# Antibody mutations against an ArsR family regulator

The starting design is an antibody Fv that sits across an ArsR family transcriptional regulator from Anaerolineales. The binding effects described here, like the structures, are inferred by computation and have not been observed.

Target: MTQIQNEYTTSAVVFQLLAHPYRLQILDELRRGDACVCHLQAVLGRTQAYVSQQLRILREADVVIDEKDGLNVYYRIVNPHILQLMEVLMGQAKPSRSVPACPCPRCTEEEVCCN

Starting design: VH: EVQLVQSGAEVKKPGASVKVSCKASGYTLTDYFIYWVRQAPGQGLEWIGEIDPYDGYTNFNEKFKSRATLTVDTSTSTAYLELSSLRSEDTAVYYCARDPGFGYWGQGTLVTVSS VL: DIQMTQSPSSLSASVGDRVTITCKASQNVANLVAWFQQKPGKAPKGLIRSASTLQSGVPSRFSGSGSGTDFTLTISSLQPEDFATYYCQQSFYDQITFGQGTKVEIK

Here is the predicted structure of the unmutated complex.
Amino acid sequence: MTQIQNEYTTSAVVFQLLAHPYRLQILDELRRGDACVCHLQAVLGRTQAYVSQQLRILREADVVIDEKDGLNVYYRIVNPHILQLMEVLMGQAKPSRSVPACPCPRCTEEEVCCN
Amino acid sequence: EVQLVQSGAEVKKPGASVKVSCKASGYTLTDYFIYWVRQAPGQGLEWIGEIDPYDGYTNFNEKFKSRATLTVDTSTSTAYLELSSLRSEDTAVYYCARDPGFGYWGQGTLVTVSS
Amino acid sequence: DIQMTQSPSSLSASVGDRVTITCKASQNVANLVAWFQQKPGKAPKGLIRSASTLQSGVPSRFSGSGSGTDFTLTISSLQPEDFATYYCQQSFYDQITFGQGTKVEIK
């Protein structure tokens, strides 16, 4: 009884996190590759506070982690269920892309899929 | 066709409050942020705040944060700005605008504050 | 707060002229700059978002460029209906700010 209830509660949290258009956009971009806040702002067209708030919600739910690389902070999806559900809902992740307007090295120097 | 239709002009005394409405049509209100901007006579544009109708997220210009309230009523597709403790310098045309990029604007609501 | 400084404050031009208005941000704002047109007694009209994306229904003679701190609005061939005041705006930081405006007048 308690074990079954915990499974449903845990799953419901995953679906609640996905039930938000801007969180879906953030997760869809992070499926392409790790990204900083500036990168996500440019893609979403949203303020720093808004994007940071959404990332905090995802991090506190153990869906993403933040990762320091020098002076920059990058986010990465770590929840495998989120990755699977996003693939079902949105299809395969699109190739990584650069955002030249943002000075963060990983976001500007990562190669967009090349052929 | 996307339209934002605002309530009519208001005349208020100092210390009163005003509530300006912005009725959205031609799209689903919860899909886009609503912004509020004002323009005093002969002056430029001044951002007041923003609301995400999807989840109620708000952000305010610090100048207005203590006096401004942003709300939405999804059943009537209407956004509201309430500004309290009015002063003569609050005399302005008040606009609502819609994402992306403040691309769509209401016709404006003149609020006149005079003793 | 991020200051958005437009240049020039005003300009005079003739129909058919190429007009360039610049906007400088006091800090890096990536590509989160928008441009607006406003005629006297009217609401602003969105022209450009995300530095270079044309808003729906805006004529192709309008274009935007730039990233970081330096942004440009260009009207390739000025038309009679383009005489107006133009504003830039950043939405990268929490305190959304507008430029002071550039008035485009008939010569």

Numbering is sequential along each chain. Heavy-chain F33 rests against target Y22, R46 and Y50, with heavy-chain Y35 and D99 also holding R46. CDR-H2 covers target A19 to P21, Y50 and Q53. The light chain meets target C38, Q41, G45 and T47 to A49, and reaches A101 in a separate loop.

## Heavy-chain Y57S, light-chain F92R

What follows from replacing aromatics in CDR-H2 and CDR-L3?

Prediction: The pair is strongly deleterious. Heavy-chain Y57 lay against target Y50 and Q53, and light-chain F92 against C38 and Q41. The variant has no reliable pose, and either mutation could be responsible.

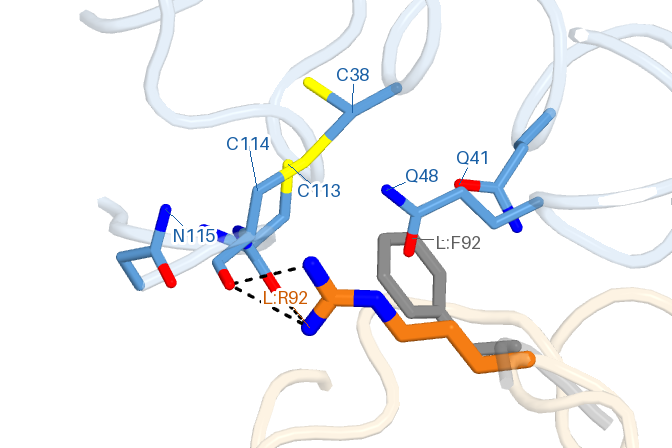
Light-chain F92R near target C38, Q41 and Q48, with the old side chain gray, the new one orange and target residues blue. Only one of the repeated predictions is pictured each time, with dashes for its possible hydrogen bonds; the text follows the consensus of the predictions, so the two can differ.

## Light-chain A30L

How does a larger hydrophobic residue fare in CDR-L1?

Prediction: It is highly deleterious. Alanine touched target A101, whereas leucine yields no dependable binding arrangement, perhaps because the extra bulk fits poorly in this background.

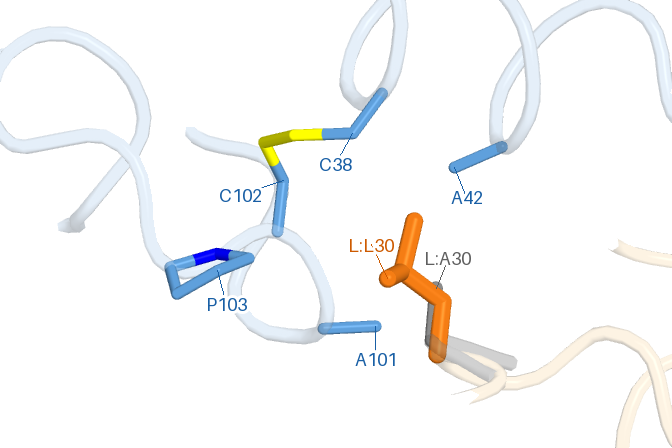
Light-chain A30L near target C38, A101 and P103.

## Light-chain V33L/S91F/F92M

What if one CDR-L1 and two CDR-L3 residues change together?

Prediction: The effect is strongly deleterious. V33 had no lasting target contact, S91 grazed target R46 and T47, and F92 covered C38 and Q41. Without a trustworthy new pose, the cause remains open.

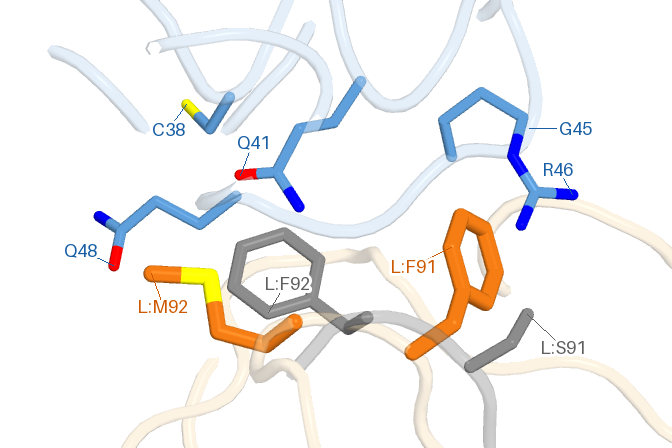
Light-chain S91F/F92M near target Q41, G45 and R46.

## Heavy-chain D52Q

What does a longer, uncharged residue do in CDR-H2?

Prediction: It is beneficial. Aspartate hydrogen-bonded to target Y50; glutamine instead leans on target Y22. Heavy-chain D55 takes over the Y50 bond, while heavy-chain D99 loses its bond to Y22. An uncharged side chain may suit these aromatic surroundings better. This becomes the best design so far.

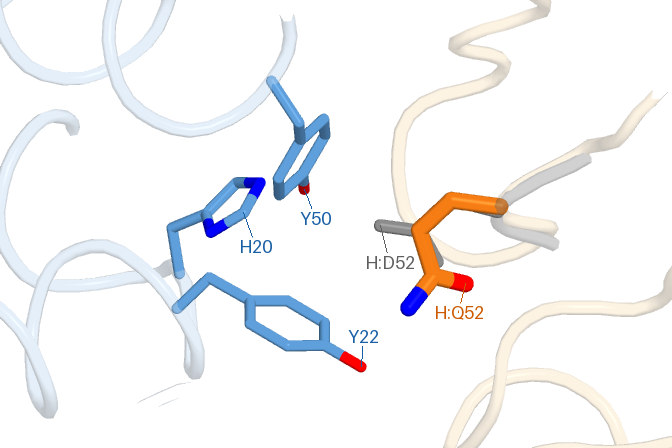
Heavy-chain D52Q near target H20, Y22 and Y50.

## Light-chain A30L

How does this CDR-L1 leucine behave with heavy-chain Q52 present?

Prediction: It is again strongly deleterious. Where alanine met target A101, leucine leaves the complex without a credible pose, so D52Q is dropped back to its unmodified form and leucine is discarded.

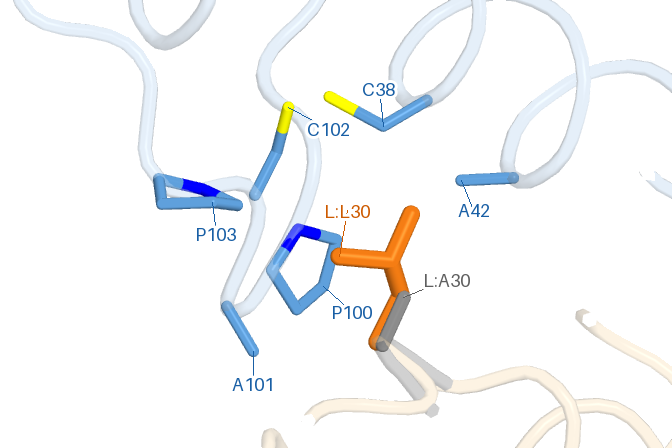
Light-chain A30L near target C38, P100 and A101.

## Heavy-chain F33Q, light-chain F92G/D94K

What happens when CDR-H1 and CDR-L3 each lose a ring and a charge is reversed?

Prediction: The combination is severely deleterious. The phenylalanines covered separate target patches, and light-chain D94 touched target A49. No reliable pose remains; lost aromatic packing is a plausible but unisolated cause.

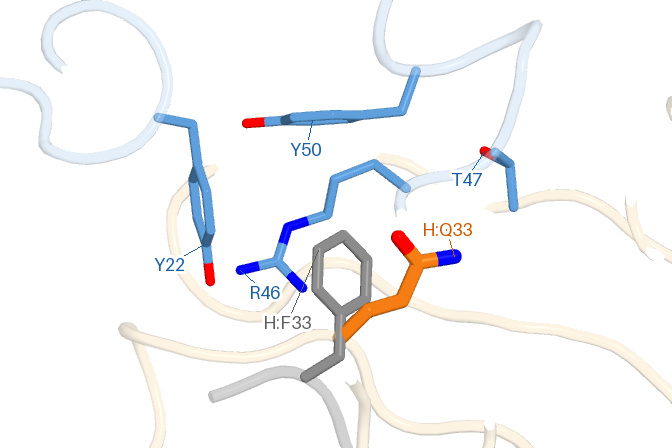
Heavy-chain F33Q near target Y22, R46 and Y50.

## Light-chain S91F

What does replacing this CDR-L3 serine with a ring do on its own?

Prediction: It is strongly deleterious. Serine only brushed target R46 and T47. Phenylalanine reaches target G45, but light-chain A30, N31 and S67 all release A101, with N31 moving to P100. That rearrangement may outweigh the added packing.

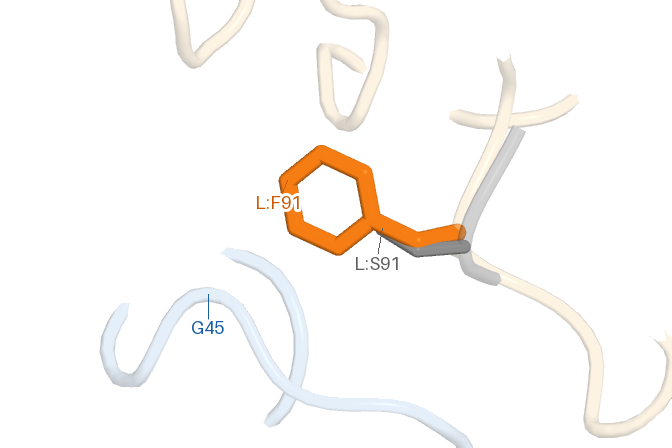
Light-chain S91F beside target G45.

## Heavy-chain Q52Y, light-chain A30L/Q95P

How do a CDR-H2 tyrosine, CDR-L1 leucine and CDR-L3 proline fare together?

Prediction: They are beneficial. Heavy-chain Y52 adds packing against target Y50 to that against Y22. Light-chain L30 extends beyond target A101 to C38, C102 and P103, although light-chain N31 and S67 lose A101. Light-chain position 95 makes no sustained target contact either way, but its neighbour D94 gains a hydrogen bond to target T47.

Leucine's effect evidently depends on context, and no single mutation can be credited. All three enter the best design so far.

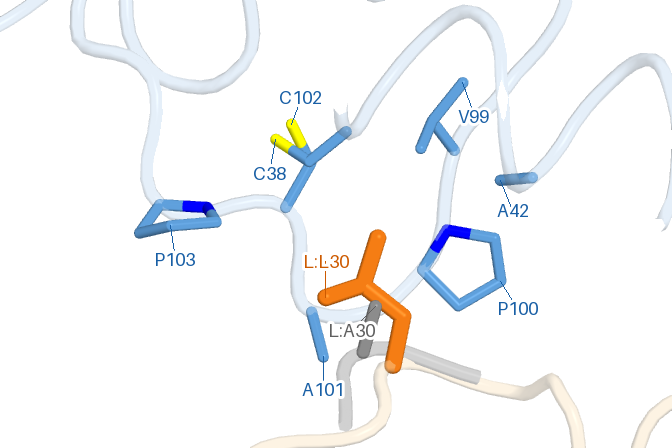
Light-chain A30L near target C38, A101, C102 and P103.

## Heavy-chain F33L

What is the effect of an aliphatic residue at this CDR-H1 position?

Prediction: It is deleterious. Leucine retains target Y22 and R46 but loses Y50, and heavy-chain D55 also loses its Y50 hydrogen bond. The broader ring probably spans this patch better.

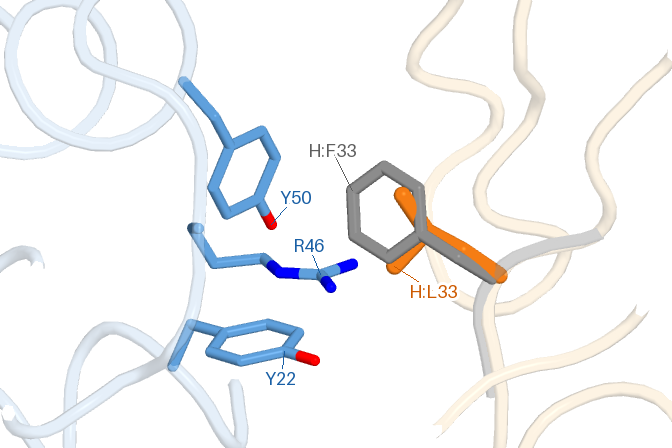
Heavy-chain F33L near target Y22, R46 and Y50.

## Light-chain S91F

How does this CDR-L3 ring fare in the current background?

Prediction: It is neutral. It again trades glancing contact with target R46 and T47 for packing on G45, while light-chain L30 loses target C102. Gain and loss may cancel, and serine stays.

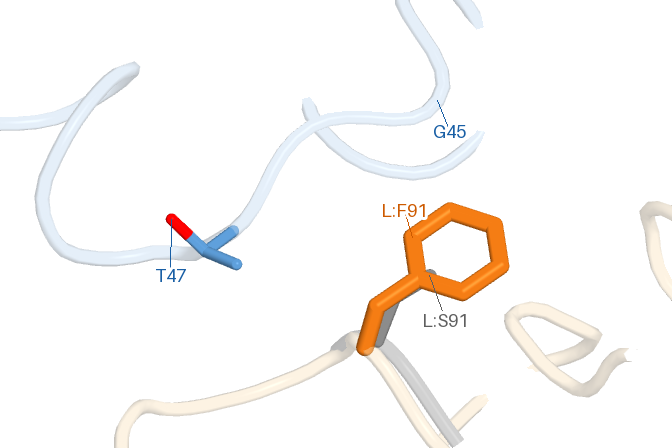
Light-chain S91F near target G45 and T47.

## Light-chain D94Y

What comes of exchanging a CDR-L3 charge for an aromatic?

Prediction: The exchange is neutral. Tyrosine still hydrogen-bonds to target T47 and packs against A49 instead of bonding to its backbone. Elsewhere the binder gains contacts at target H20 and Q41 and loses some at Y50 and C102. The charge appears dispensable, but aspartate is retained.

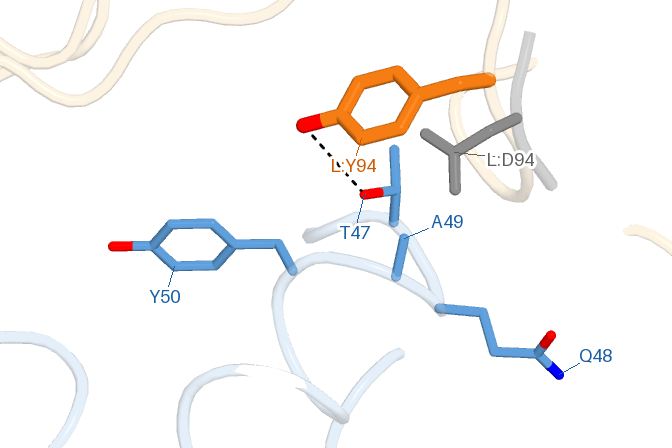
Light-chain D94Y near target T47, A49 and Y50.

## Heavy-chain D99E, light-chain T53I/S91F

What if a longer CDR-H3 acid accompanies hydrophobic mutations in CDR-L2 and CDR-L3?

Prediction: The set is deleterious. Glutamate keeps the salt bridge to target R46 and adds a hydrogen bond to Y22. Light-chain F91 meets target G45, and position 53 remains without steady contact. However, light-chain L30 loses target C102, F92 loses C38, and D94 loses its T47 bond.

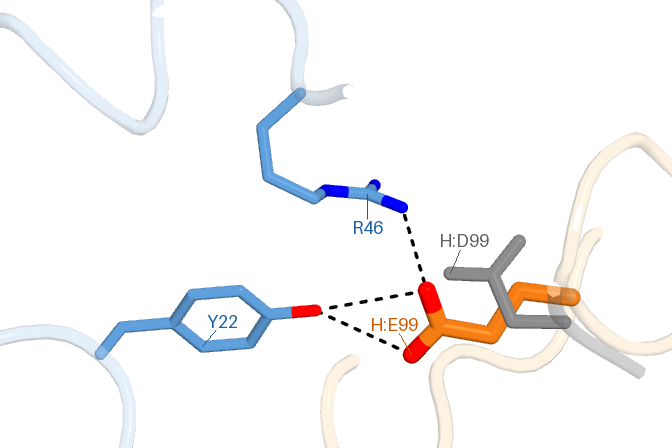
Heavy-chain D99E near target Y22 and R46.

## Heavy-chain D99E, light-chain S91F

How do these two behave without the CDR-L2 mutation?

Prediction: They remain deleterious. Glutamate again binds target R46 and Y22, yet light-chain F92 and D94 release target C38 and T47. Since S91F alone is neutral here, D99E is implicated, alone or through the pairing. Its extra length may displace the interface.

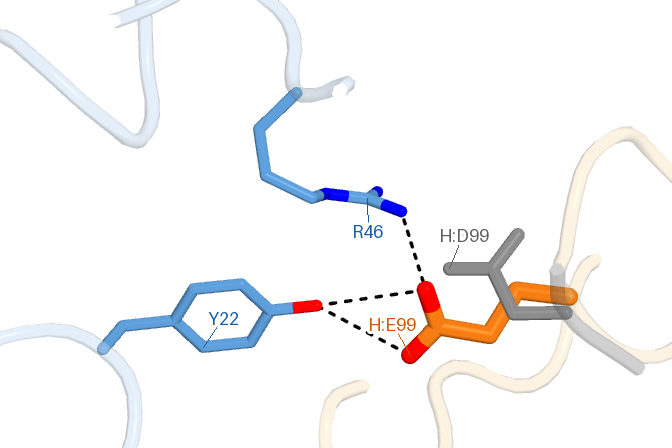
Heavy-chain D99E beside target Y22 and R46.

## Light-chain L32S/S91F

What happens when CDR-L1 loses bulk as CDR-L3 gains it?

Prediction: The pair is beneficial. Leucine lay against target Q41, whereas serine only skims A42. F91 covers target G45, light-chain L30 gains V99, and light-chain framework residue S67 gains P100. Serine may make room for the otherwise neutral ring, though L32S is untested alone. Both join the best design so far.

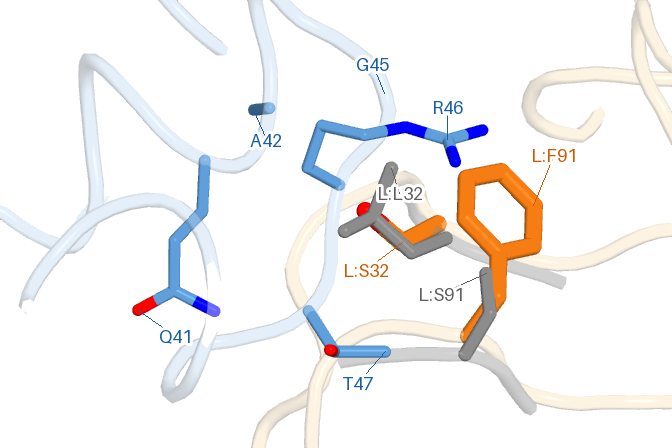
Light-chain L32S/S91F near target Q41, A42 and G45.

## Heavy-chain Y57L, light-chain F92H

How do leucine in CDR-H2 and histidine in CDR-L3 compare with the existing rings?

Prediction: Together they are strongly deleterious. Leucine gives up target Y50 and Q53 and scarcely reaches Q54. Histidine keeps the backbone bonds and adds a hydrogen bond to target Q41, but loses C38. CDR-L1 also releases contacts with target V99, A101 and C102. The new polar contact apparently cannot offset these losses.

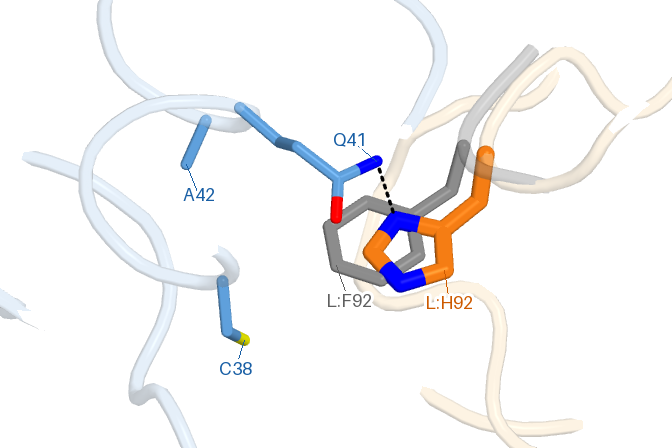
Light-chain F92H near target C38, Q41 and A42.

## Heavy-chain F33Y, light-chain D94Q

What follows from adding a hydroxyl in CDR-H1 and removing a charge in CDR-L3?

Prediction: The result is strongly deleterious. Tyrosine touches the same target residues as phenylalanine. Glutamine keeps target T47 but loses the A49 backbone bond, and light-chain L30 loses target V99. These modest changes do not explain so large a drop.

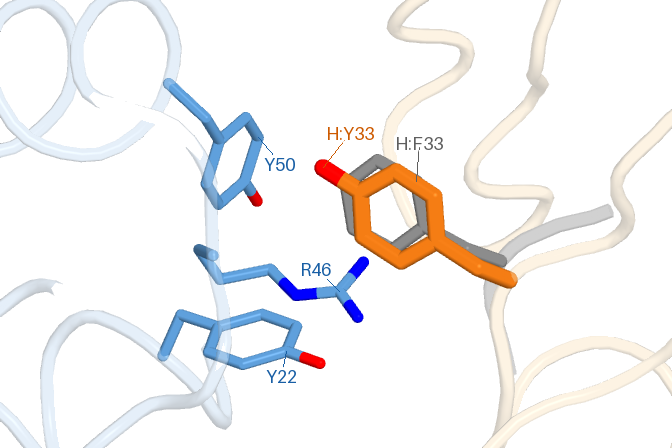
Heavy-chain F33Y near target Y22, R46 and Y50.

## The final design

The best design overall carries heavy-chain D52Y and light-chain A30L/L32S/S91F/Q95P. It has a confidently modelled interface and is predicted to be far better than the start.

Final design: VH: EVQLVQSGAEVKKPGASVKVSCKASGYTLTDYFIYWVRQAPGQGLEWIGEIYPYDGYTNFNEKFKSRATLTVDTSTSTAYLELSSLRSEDTAVYYCARDPGFGYWGQGTLVTVSS VL: DIQMTQSPSSLSASVGDRVTITCKASQNVLNSVAWFQQKPGKAPKGLIRSASTLQSGVPSRFSGSGSGTDFTLTISSLQPEDFATYYCQQFFYDPITFGQGTKVEIK

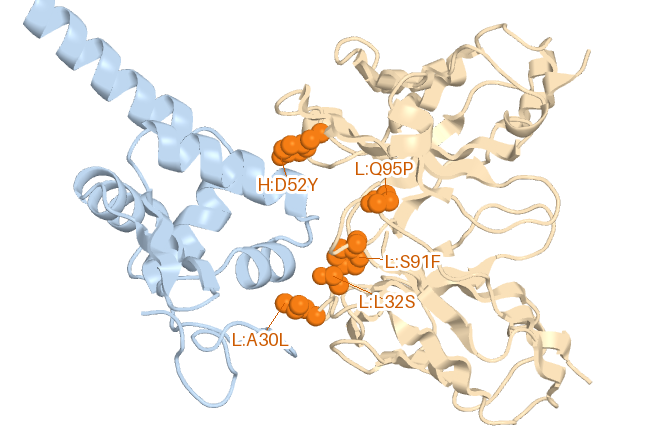
The final complex, with the target pale blue, the binder pale orange and side chains that differ from the start as orange spheres.

## What this target wants

The predictions favor aromatic packing around target Y22 and Y50, supplied by heavy-chain F33, Y52 and Y57. Target R46 is best served by heavy-chain Y35 and the short acid D99, while heavy-chain Y54 and D55 hold the A19 to P21 region.

In the light chain, they favor F92 against target C38 and Q41, and a hydrogen-bonding residue at 94, aspartate or tyrosine, for target T47. F91 over target G45 is favored together with a small S32. L30 reaches target C38 and the V99 to P103 loop, but is favored only after arriving with heavy-chain Y52 and light-chain P95.

They disfavor leucine at heavy-chain 33 and the tested combinations that lengthen heavy-chain D99 or replace heavy-chain Y57 or light-chain F92. Avoid adding bulk at light-chain 30 or 91 without regard to the other mutations present.